Side chains at a nanobody interface with a DUF5615 protein

A phenylalanine ends the chain of the target, a bacterial DUF5615 domain-containing protein, and shares a surface with helical leucines and several acidic residues. The binder is a nanobody modelled against that surface. All structures and binding effects here are computed predictions, and experiments might show something different.

Target sequence: MAIALYMDVHVPQAITDQLRRRGIDVLTAIEDSSAELTDEALLERASSLGRVLFTQDIRFKALAEDWQRQERPFAGLIFGHQLGGTLGQFVKDLELIALASESEEWLNVVDYLPF

Starting nanobody, numbered sequentially rather than by an antibody scheme: EVQLVESGGRLVRTGGSLRLSCAASGFKFPIGLDGWFRQAPGKEREVVAAINVINGNTWHADFVKGRFTISRDNAKNTVYLQMNSLKPEDTAVYYCAAGPNILTLRRFDGAYWGQGTQVTVSS

Predicted structure:
């Protein structure tokens, strides 16, 4: 089964729309009524839903890396710097990850795109 | 020792078909993810297709969708790439790779790679 994704507030809607057209299960922070949560609370929220979080915010990546060092559990985080690839590249890489991964592989993992 | 051996690469005409095979040995079980990558001269290696060995999910790059199909025979510990409607731009060395997960394939030092098989598509 493909893994489910949770999209940070500022992730371009075009990425979400393209992933959904490809059949990937995506929930956004805006749709989840979580747009006003802190990054810490948002990571906790995504994790409680069993969703891997995607963000373009380097500070959010750093937060998750701190959780790794503290051995504090989370469902995984994928970071994609907005200058590091095109929207199409991020869609391609997120689709690959979602279809080729299992949720267990992402537990307490931080990784980055492009792939 | 884990070994991956690709075979089936050859010269074919545009529009032709080819099937690549990658036989794995040295594992007791299939490991979690198999993939096909390709590298043309002067270009970076790129992922072509992947298959999750446990759940059977497949992924294909957009540039090969509808033309290439990854599959696996678990009993033979062999992964295949069926390549149809071949184009000159498909000319490359094709590599198979295996690792516990997609993150391992990215890092190169946690995945197993074959030596490659040359595919050449003539006009």
């Amino acid at each position: 089964m493909a893994i489910a994704l949770y999209m940070d507030v500022h992730v371009p809607q075009a990425i979400t729309d393209q992933l959904r057209r490809r059949g990937i299960d995506v929930l956004t922070a805006i749709e989840d009524s979580s747009a006003e949560l802190t990054d810490e609370a948002l990571l906790e929220r995504a994790s409680s839903l069993g969703r891997v979080l995607f963000t373009q915010d380097i500070r959010f990546k750093a937060l998750a890396e701190d959780w790794q060092r503290q051995e504090r559990p989370f469902a995984g985080l994928i970071f994609g710097h907005q200058l590091g690839g095109t929207l199409g590249q991020f869609v391609k890489d997120l689709e690959l990850i979602a279809l080729a991964s299992e949720s267990e592989e992402w537990l307490n993992v931080v990784d980055y795109l492009p792939f | 020792e884990v070994q991956l051996v690709e075979s089936g690469g050859r010269l074919v005409r545009t529009g032709g078909s080819l099937r690549l095979s990658c036989a794995a040995s040295g594992f007791k079980f299939p490991i979690g993810l198999d993939g096909w990558f390709r590298q043309a001269p002067g270009k970076e290696r790129e992922v072509v297709a992947a298959i999750n060995v446990i759940n059977g999910n497949t992924w294909h790059a957009d540039f090969v969708k509808g033309r290439f199909t990854i599959s696996r025979d678990n009993a033979k510990n062999t992964v295949y790439l069926q390549m149809n409607s071949l184009k000159p731009e498909d000319t490359a060395v094709y590599y198979c790779a295996a690792g516990p997960n997609i993150l391992t394939l990215r890092r190169f030092d946690g995945a197993y790679w074959g030596q490659g098989t040359q595919v050449t598509v003539s006009s």

Each mutant is made from, and compared with, the working design, meaning the best nanobody so far. Substitutions are always in the binder.

Q: Leu33 in CDR1 rests on target Ala100. Arg106 in CDR3 forms a salt bridge with target Asp111, hydrogen-bonds to the backbone of Tyr112 and Pro114, and lies against Tyr112 and Phe115. What do Leu33Tyr and Arg106His do?

A: The mutant is expected to be a weaker binder. It has no reliable modelled placement, but histidine is probably too short and too seldom charged to replace arginine.

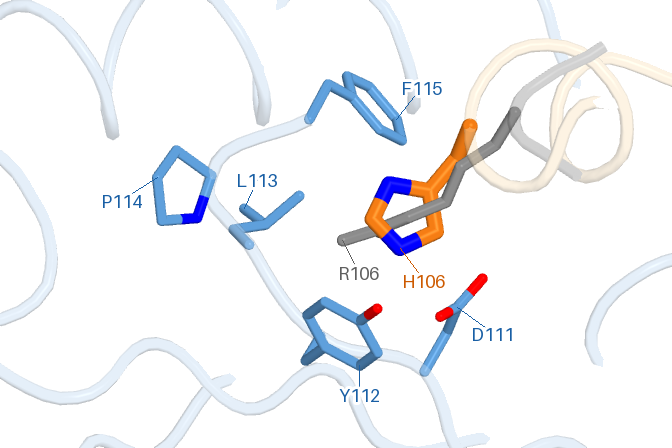
Arg106His beside target Asp111 and Phe115, with the old side chain gray, the new one orange and target residues blue. Throughout, dashed lines are the polar contacts of just the one model drawn; only those that persist from model to model count as bonds in the text.

Q: Binder Asn57 hydrogen-bonds to the target's Leu99 backbone, Ile102 touches target Leu96 and Phe115, and Leu103 meets target Trp106, Val109 and Asp111. How do Asn57Leu, Ile102Phe and Leu103Ile fare?

A: They come out far behind in the prediction, with uncertain contacts. Losing the amide and reshaping the CDR3 side chains could both contribute.

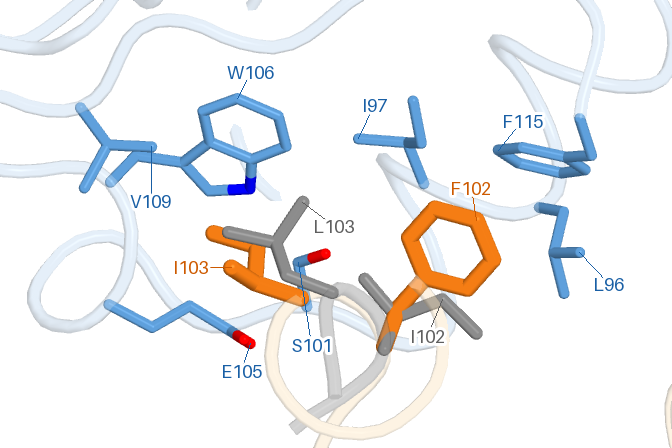
Ile102Phe and Leu103Ile near target Leu96, Trp106 and Phe115.

Q: With the same starting contacts, what about Asn57Asp and Leu103Ile?

A: This pair is far inferior by the score. No clear arrangement emerges; aspartate cannot donate asparagine's hydrogen bond, and isoleucine's branch near the backbone may fit poorly.

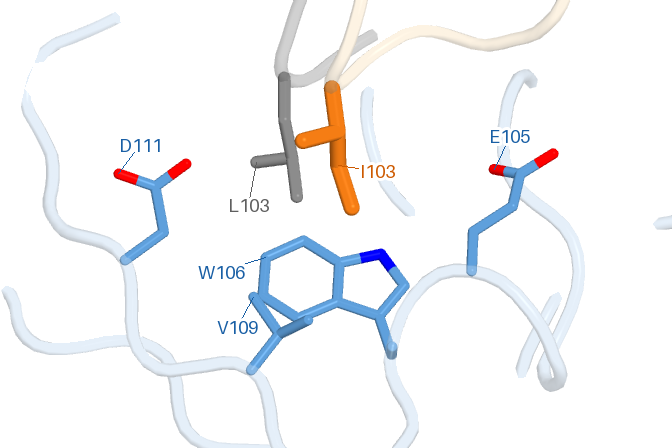
Leu103Ile beside target Trp106, Val109 and Asp111.

Q: Binder Leu33 touches target Ala100, whose backbone accepts a hydrogen bond from Asn52 in CDR2. Binder Ala50 grazes target Leu96. What follows from Leu33Trp, Ala50Leu and Asn52Met?

A: The combination is predicted to be harmful. Its geometry is unsettled, though three larger side chains may crowd the target helix.

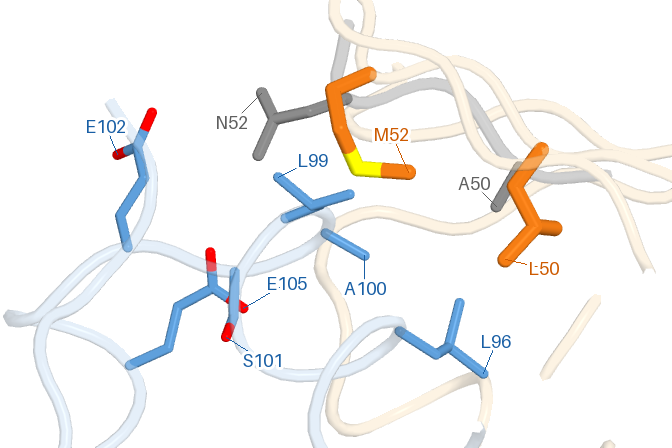
Asn52Met and Ala50Leu near target Leu96 and Ala100.

Q: In CDR3, Asn101 leans on target Glu105, while Leu103 and Arg106 both reach target Asp111. What happens with Asn101Ser, Leu103Trp and Arg106Glu?

A: A much weaker binder is expected, and the complex cannot be modelled with confidence. Glutamate probably repels Asp111, and tryptophan may be too broad.

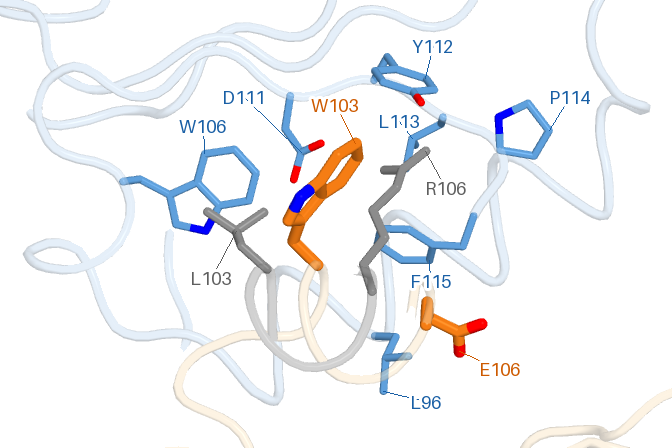
Leu103Trp and Arg106Glu near target Trp106, Asp111 and Phe115.

Q: Binder Asn52 bonds to the target's Ala100 backbone, and Asn101 contacts target Glu105. How do Asn52Ser and Asn101Gly compare?

A: This mutant comes out ahead in the prediction and becomes the working design. Ser52 only brushes target Ala100 and Glu102, and Gly101 hardly reaches Glu105, but binder Ile54 now rests on Glu102. Smaller residues may let the loops settle differently.

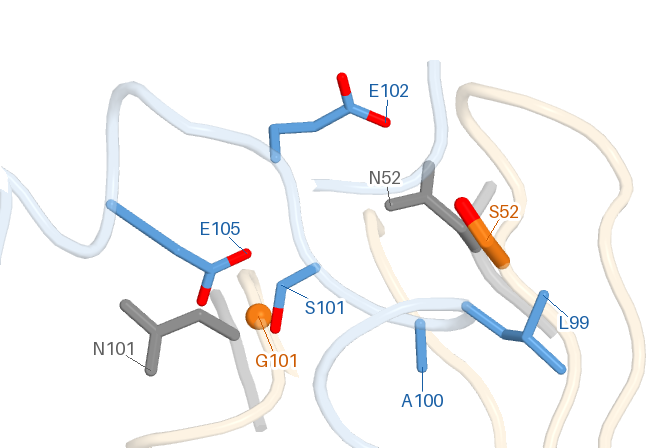
Asn52Ser and Asn101Gly beside target Ala100, Glu102 and Glu105.

Q: Binder Ala50 skims target Leu96, and Ser52 skims target Ala100 and Glu102. Arg107 in CDR3 pairs with target Asp111 and touches Tyr112. What do Ala50Glu, Ser52Tyr and Arg107Met bring?

A: They are predicted to be very harmful. Without a dependable structure, one guess is that charge and bulk suit the nonpolar helix face poorly.

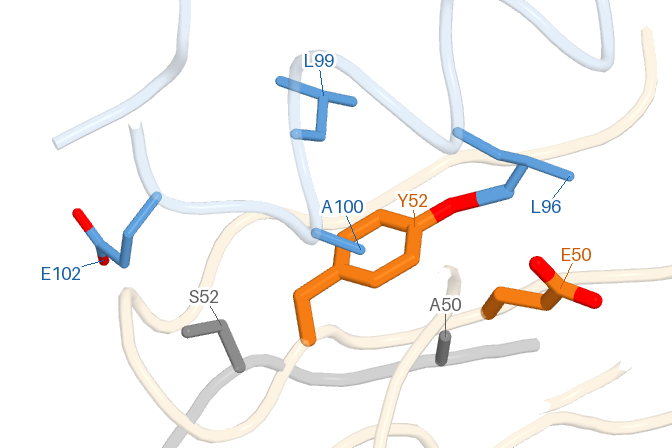
Ser52Tyr and Ala50Glu near target Leu96, Ala100 and Glu102.

Q: Ser52 and Arg107 start from those same contacts, and Leu33 sits on target Ala100. What is the effect of Leu33Val, Ser52Asn and Arg107Val?

A: The mutant is far superior by the score, and all three substitutions carry forward. Asn52 lies against target Ala100 and hydrogen-bonds to Glu102, Val33 just grazes Ala100, and Val107 makes no lasting contact. Binder Phe37 gains target Phe115 and binder Ile102 gains Ala100, while Leu103 loses target Val109. Better seating may outweigh the lost salt bridge, though no single substitution can be credited.

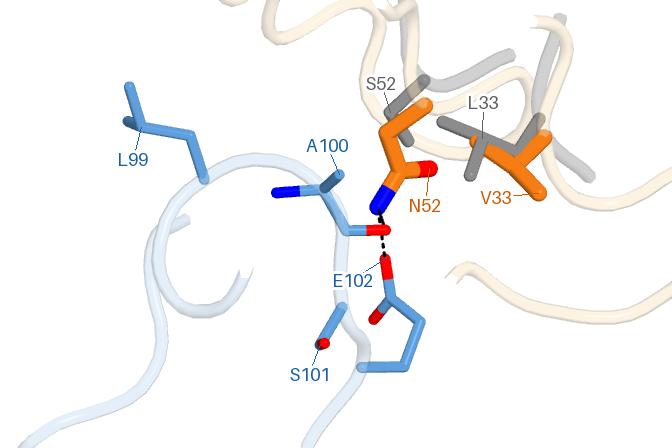
Ser52Asn and Leu33Val beside target Ala100 and Glu102.

Q: Binder Gly101 lightly meets target Glu105, and Arg106 engages target Asp111, Tyr112 and Phe115. Where do Gly101Ser and Arg106Gly land?

A: Far behind in the prediction. The placement is doubtful, plausibly because glycine removes both the charge facing Asp111 and the chain covering the aromatic rings.

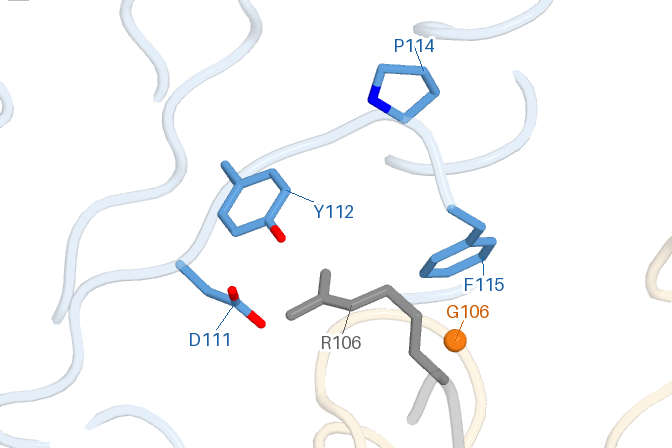
Arg106Gly near target Asp111, Tyr112 and Phe115.

Q: Binder Asn55 hydrogen-bonds to target Glu102, and Gly101 brushes target Glu105. Binder Ile102 contacts target Leu96, Ala100, Ser101 and Phe115, with its backbone bonded to Glu105. What of Asn55Ser, Gly101Leu and Ile102Phe?

A: Binding is expected to be much weaker. Leu101 takes over the patch around target Leu96, leaving Phe102 with only glancing contacts, and Ser55 loses the hydrogen bond. Binder Leu105 gains packing, but Phe37, Ile54 and Leu103 each lose some. CDR3 seems to shift into a poorer fit.

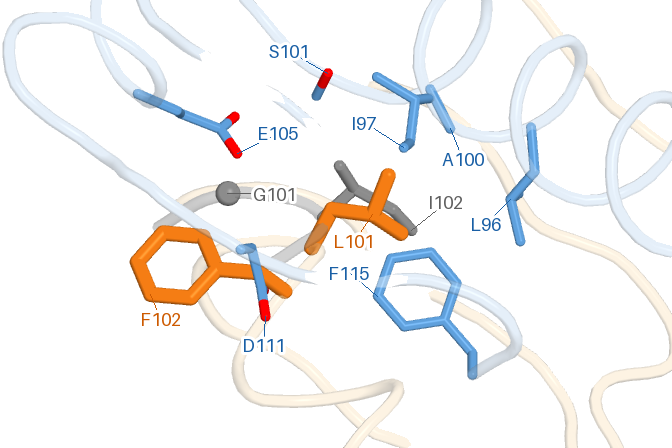
Ile102Phe and Gly101Leu near target Leu96, Glu105 and Phe115, with the old binder laid onto the new pose.

Q: Gly101 and Ile102 begin as before, and binder Leu105 grazes target Phe115. How do Gly101Asn, Ile102Leu and Leu105Asn perform?

A: By the score they are greatly inferior, and no trustworthy contacts emerge. The nonpolar patch may prefer isoleucine's shape, or a polar residue may sit badly beside Phe115.

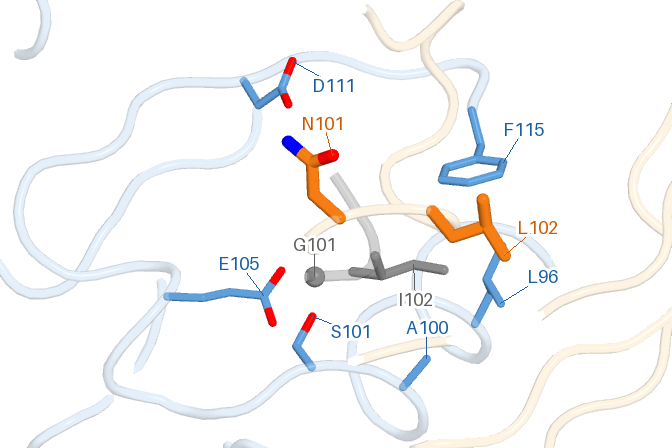
Ile102Leu and Gly101Asn, overlaid on the earlier design's pose, near target Leu96, Glu105 and Phe115.

Q: Binder Gly99 has no steady contact, Ile102 lies between target Leu96 and Phe115, and Leu103 touches target Trp106 and Asp111 while its backbone bonds to Glu105. What comes of Gly99Ala, Ile102Trp and Leu103His?

A: The set is predicted to be very harmful. Ala99 still makes no steady contact, and Trp102 keeps isoleucine's partners. His103 trades target Trp106 for Val109 and hydrogen-bonds to Asp111, while binder Phe37 leaves Phe115. These modest changes do not explain so large a drop.

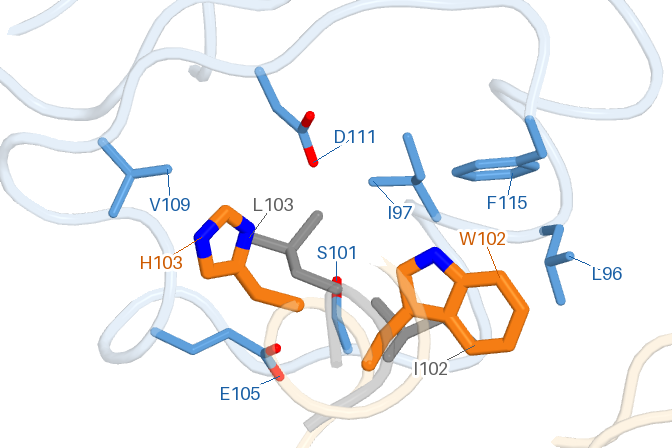
Ile102Trp and Leu103His near target Leu96, Asp111 and Phe115.

Q: Binder Ile102 and Arg106 both touch target Phe115, and the arginine also holds Asp111 and Tyr112. What do Ile102Trp and Arg106Lys change?

A: The mutant falls far behind in the prediction. Lys106 keeps the salt bridge but loses Tyr112, and Trp102 loses target Ser101. Amid other small shifts, binder Phe37 again parts from Phe115. Both Trp102 mutants share that loss, suggesting that the large ring props the interface apart.

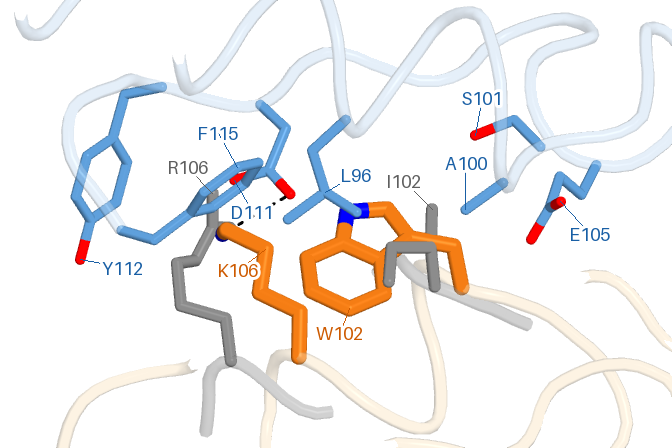
Ile102Trp and Arg106Lys near target Leu96, Asp111 and Phe115.

Q: In CDR2, Ala50 skims target Leu96 and Ala100, Ile54 rests on target Glu102, and Asn57 bonds to the target's Leu99 backbone. What about Ala50Met, Ile54Tyr and Asn57Val?

A: This is expected to be a far weaker binder. Its position is unresolved, with crowding and the missing amide as possible causes.

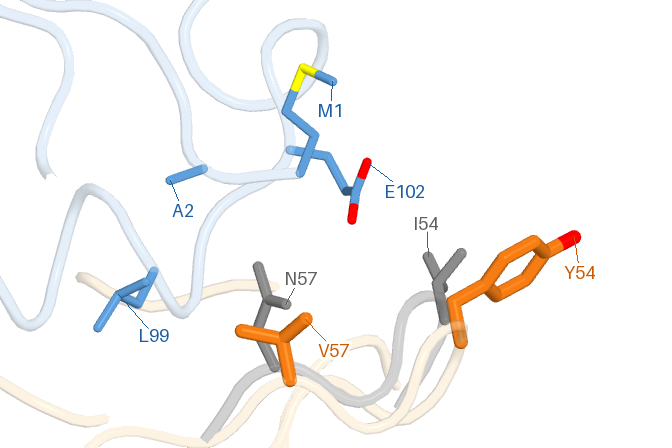
Ile54Tyr and Asn57Val, overlaid on the earlier design's pose, near target Leu99 and Glu102.

Q: Binder Ala50 borders target Leu96, Asn52 meets target Ala100 and Glu102, and Arg106 pairs with target Asp111. How do Ala50Glu, Asn52Arg and Arg106Trp fare?

A: They are far inferior by the score and yield no convincing complex. Tryptophan cannot form the salt bridge, and long charged residues may lack room against the helix.

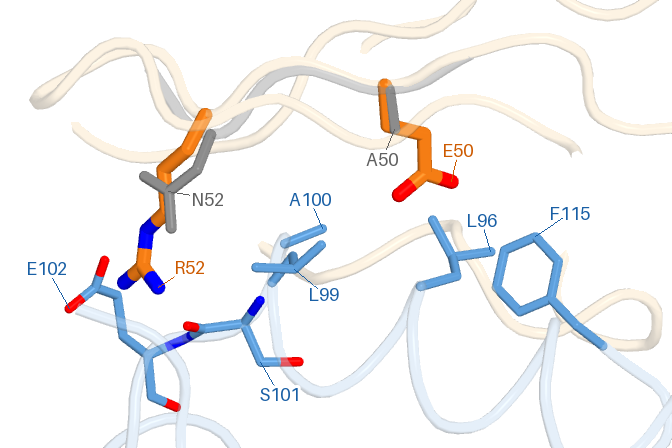
Asn52Arg and Ala50Glu, overlaid on the earlier design's pose, near target Leu96, Ala100 and Glu102.

Q: Binder Gly101 grazes target Glu105, Leu103 touches target Trp106 and Asp111, and Arg106 spans target Asp111, Tyr112 and Phe115. What results from Gly101Asn, Leu103Arg and Arg106Lys?

A: Together they are predicted to be helpful, and they enter the working design. Arg103 hydrogen-bonds to the target's Glu105 backbone and lies along Trp106, Val109 and Asp111. Lys106 keeps arginine's contacts and Asn101 remains peripheral, while Ile102 loses target Ser101 and its bond to Glu105. A long, positive side chain at 103 plausibly suits this acidic, partly nonpolar surface. Since lysine is tolerated here, Trp102 looks the likelier problem in their earlier pairing.

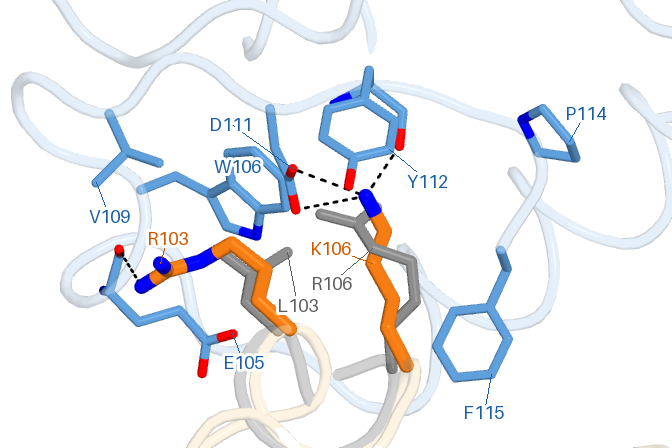
Arg106Lys and Leu103Arg beside target Glu105, Trp106, Asp111 and Tyr112.

Q: Binder Asn101 brushes target Glu105, and Lys106 engages target Asp111, Tyr112 and Phe115. What do Asn101Ser and Lys106Asn do?

A: They come out far behind in the prediction. Asn106 retains only Phe115, and binder Ser101 rests on Glu105. Arg103 gains a salt bridge to Asp111 but loses its bond to Glu105, and binder Phe37 leaves Phe115. Short, neutral asparagine probably cannot hold the target strand.

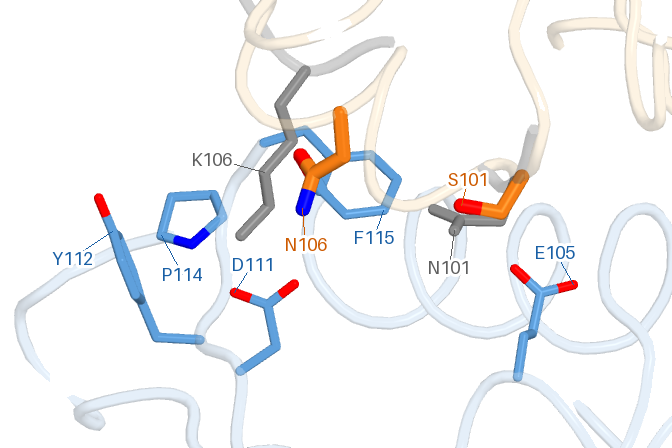
Lys106Asn and Asn101Ser near target Glu105, Asp111 and Phe115.

Q: Binder Asn55 bonds to target Glu102, and Arg103 runs between target Glu105 and Asp111. How do Asn55His and Arg103Asp compare?

A: Much weaker binding is expected. The modelled geometry is unreliable, but the target's acids would probably repel aspartate.

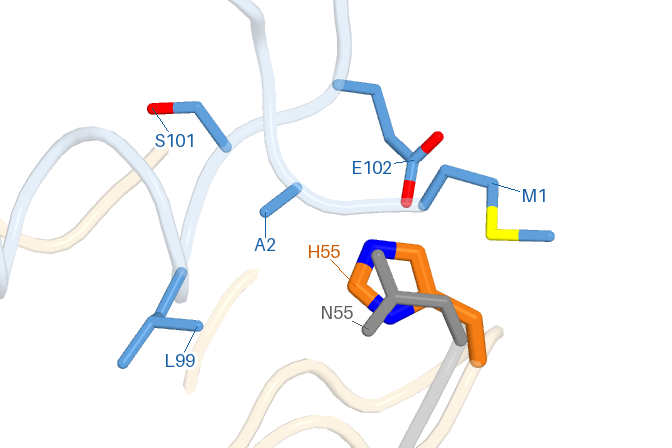
Asn55His, overlaid on the earlier design's pose, near target Met1 and Glu102.

Q: Asn55 and Arg103 have those same partners, and binder Asn57 now lies against target Leu99. What happens with Asn55Ser, Asn57Leu and Arg103Asp?

A: The mutant is far inferior by the score, with no settled placement. Charge repulsion may again contribute, along with the loss of both amides.

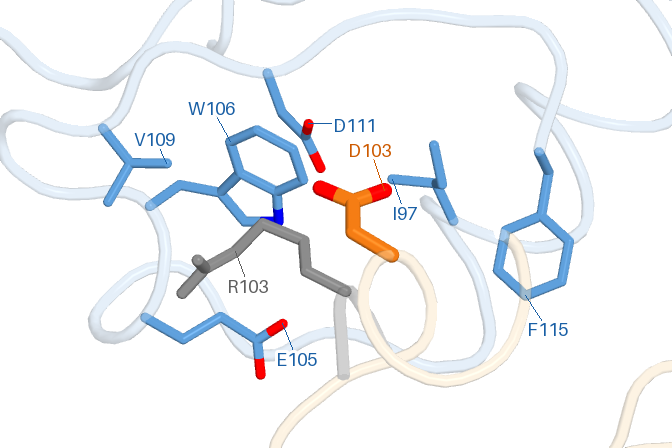
Arg103Asp, overlaid on the earlier design's pose, near target Glu105, Trp106 and Asp111.

The best design overall carries Leu33Val, Leu103Arg, Arg106Lys and Arg107Val, with positions 52 and 101 back at asparagine. Its interface is modelled with confidence, and it is expected to be a much stronger binder than the start.

Final sequence: EVQLVESGGRLVRTGGSLRLSCAASGFKFPIGVDGWFRQAPGKEREVVAAINVINGNTWHADFVKGRFTISRDNAKNTVYLQMNSLKPEDTAVYYCAAGPNIRTLKVFDGAYWGQGTQVTVSS

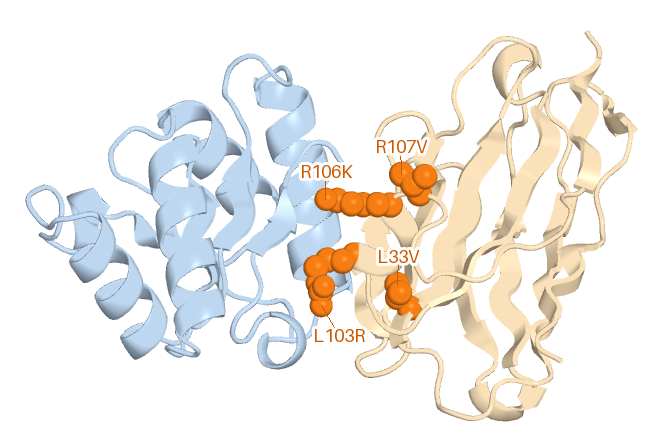
The whole final complex, with the target pale blue, the binder pale orange and side chains that differ from the start as orange spheres.

The predictions favor a binder that covers target Leu96, Ala100 and Phe115 with nonpolar side chains and brings long, positive ones toward Asp111. In CDR3, that means isoleucine at 102, leucine at 105, lysine or arginine at 106, and arginine at 103, where leucine also serves. Framework Phe37 and Val47 help enclose Phe115. Valines at binder positions 33 and 107 accompany the large gain, though neither is tested alone.

In CDR2, the predictions favor asparagine or serine at 52, Ile54 and Asn55 against target Glu102, and Asn57 beside target Leu99. Binder Trp59 lies along the helix from target Lys92 to Leu99, while binder Asp62 and Lys65 pair with target Arg22 and Glu95 respectively; these three binder positions are never varied.

Because every mutant combines substitutions, the cautions are inferences. The predictions favor avoiding aromatic residues at binder positions 33 and 102, enlargement at 50, bulk at 52, loss of the amides at 55 and 57, negative charge at 103, and loss of the positive charge at 106.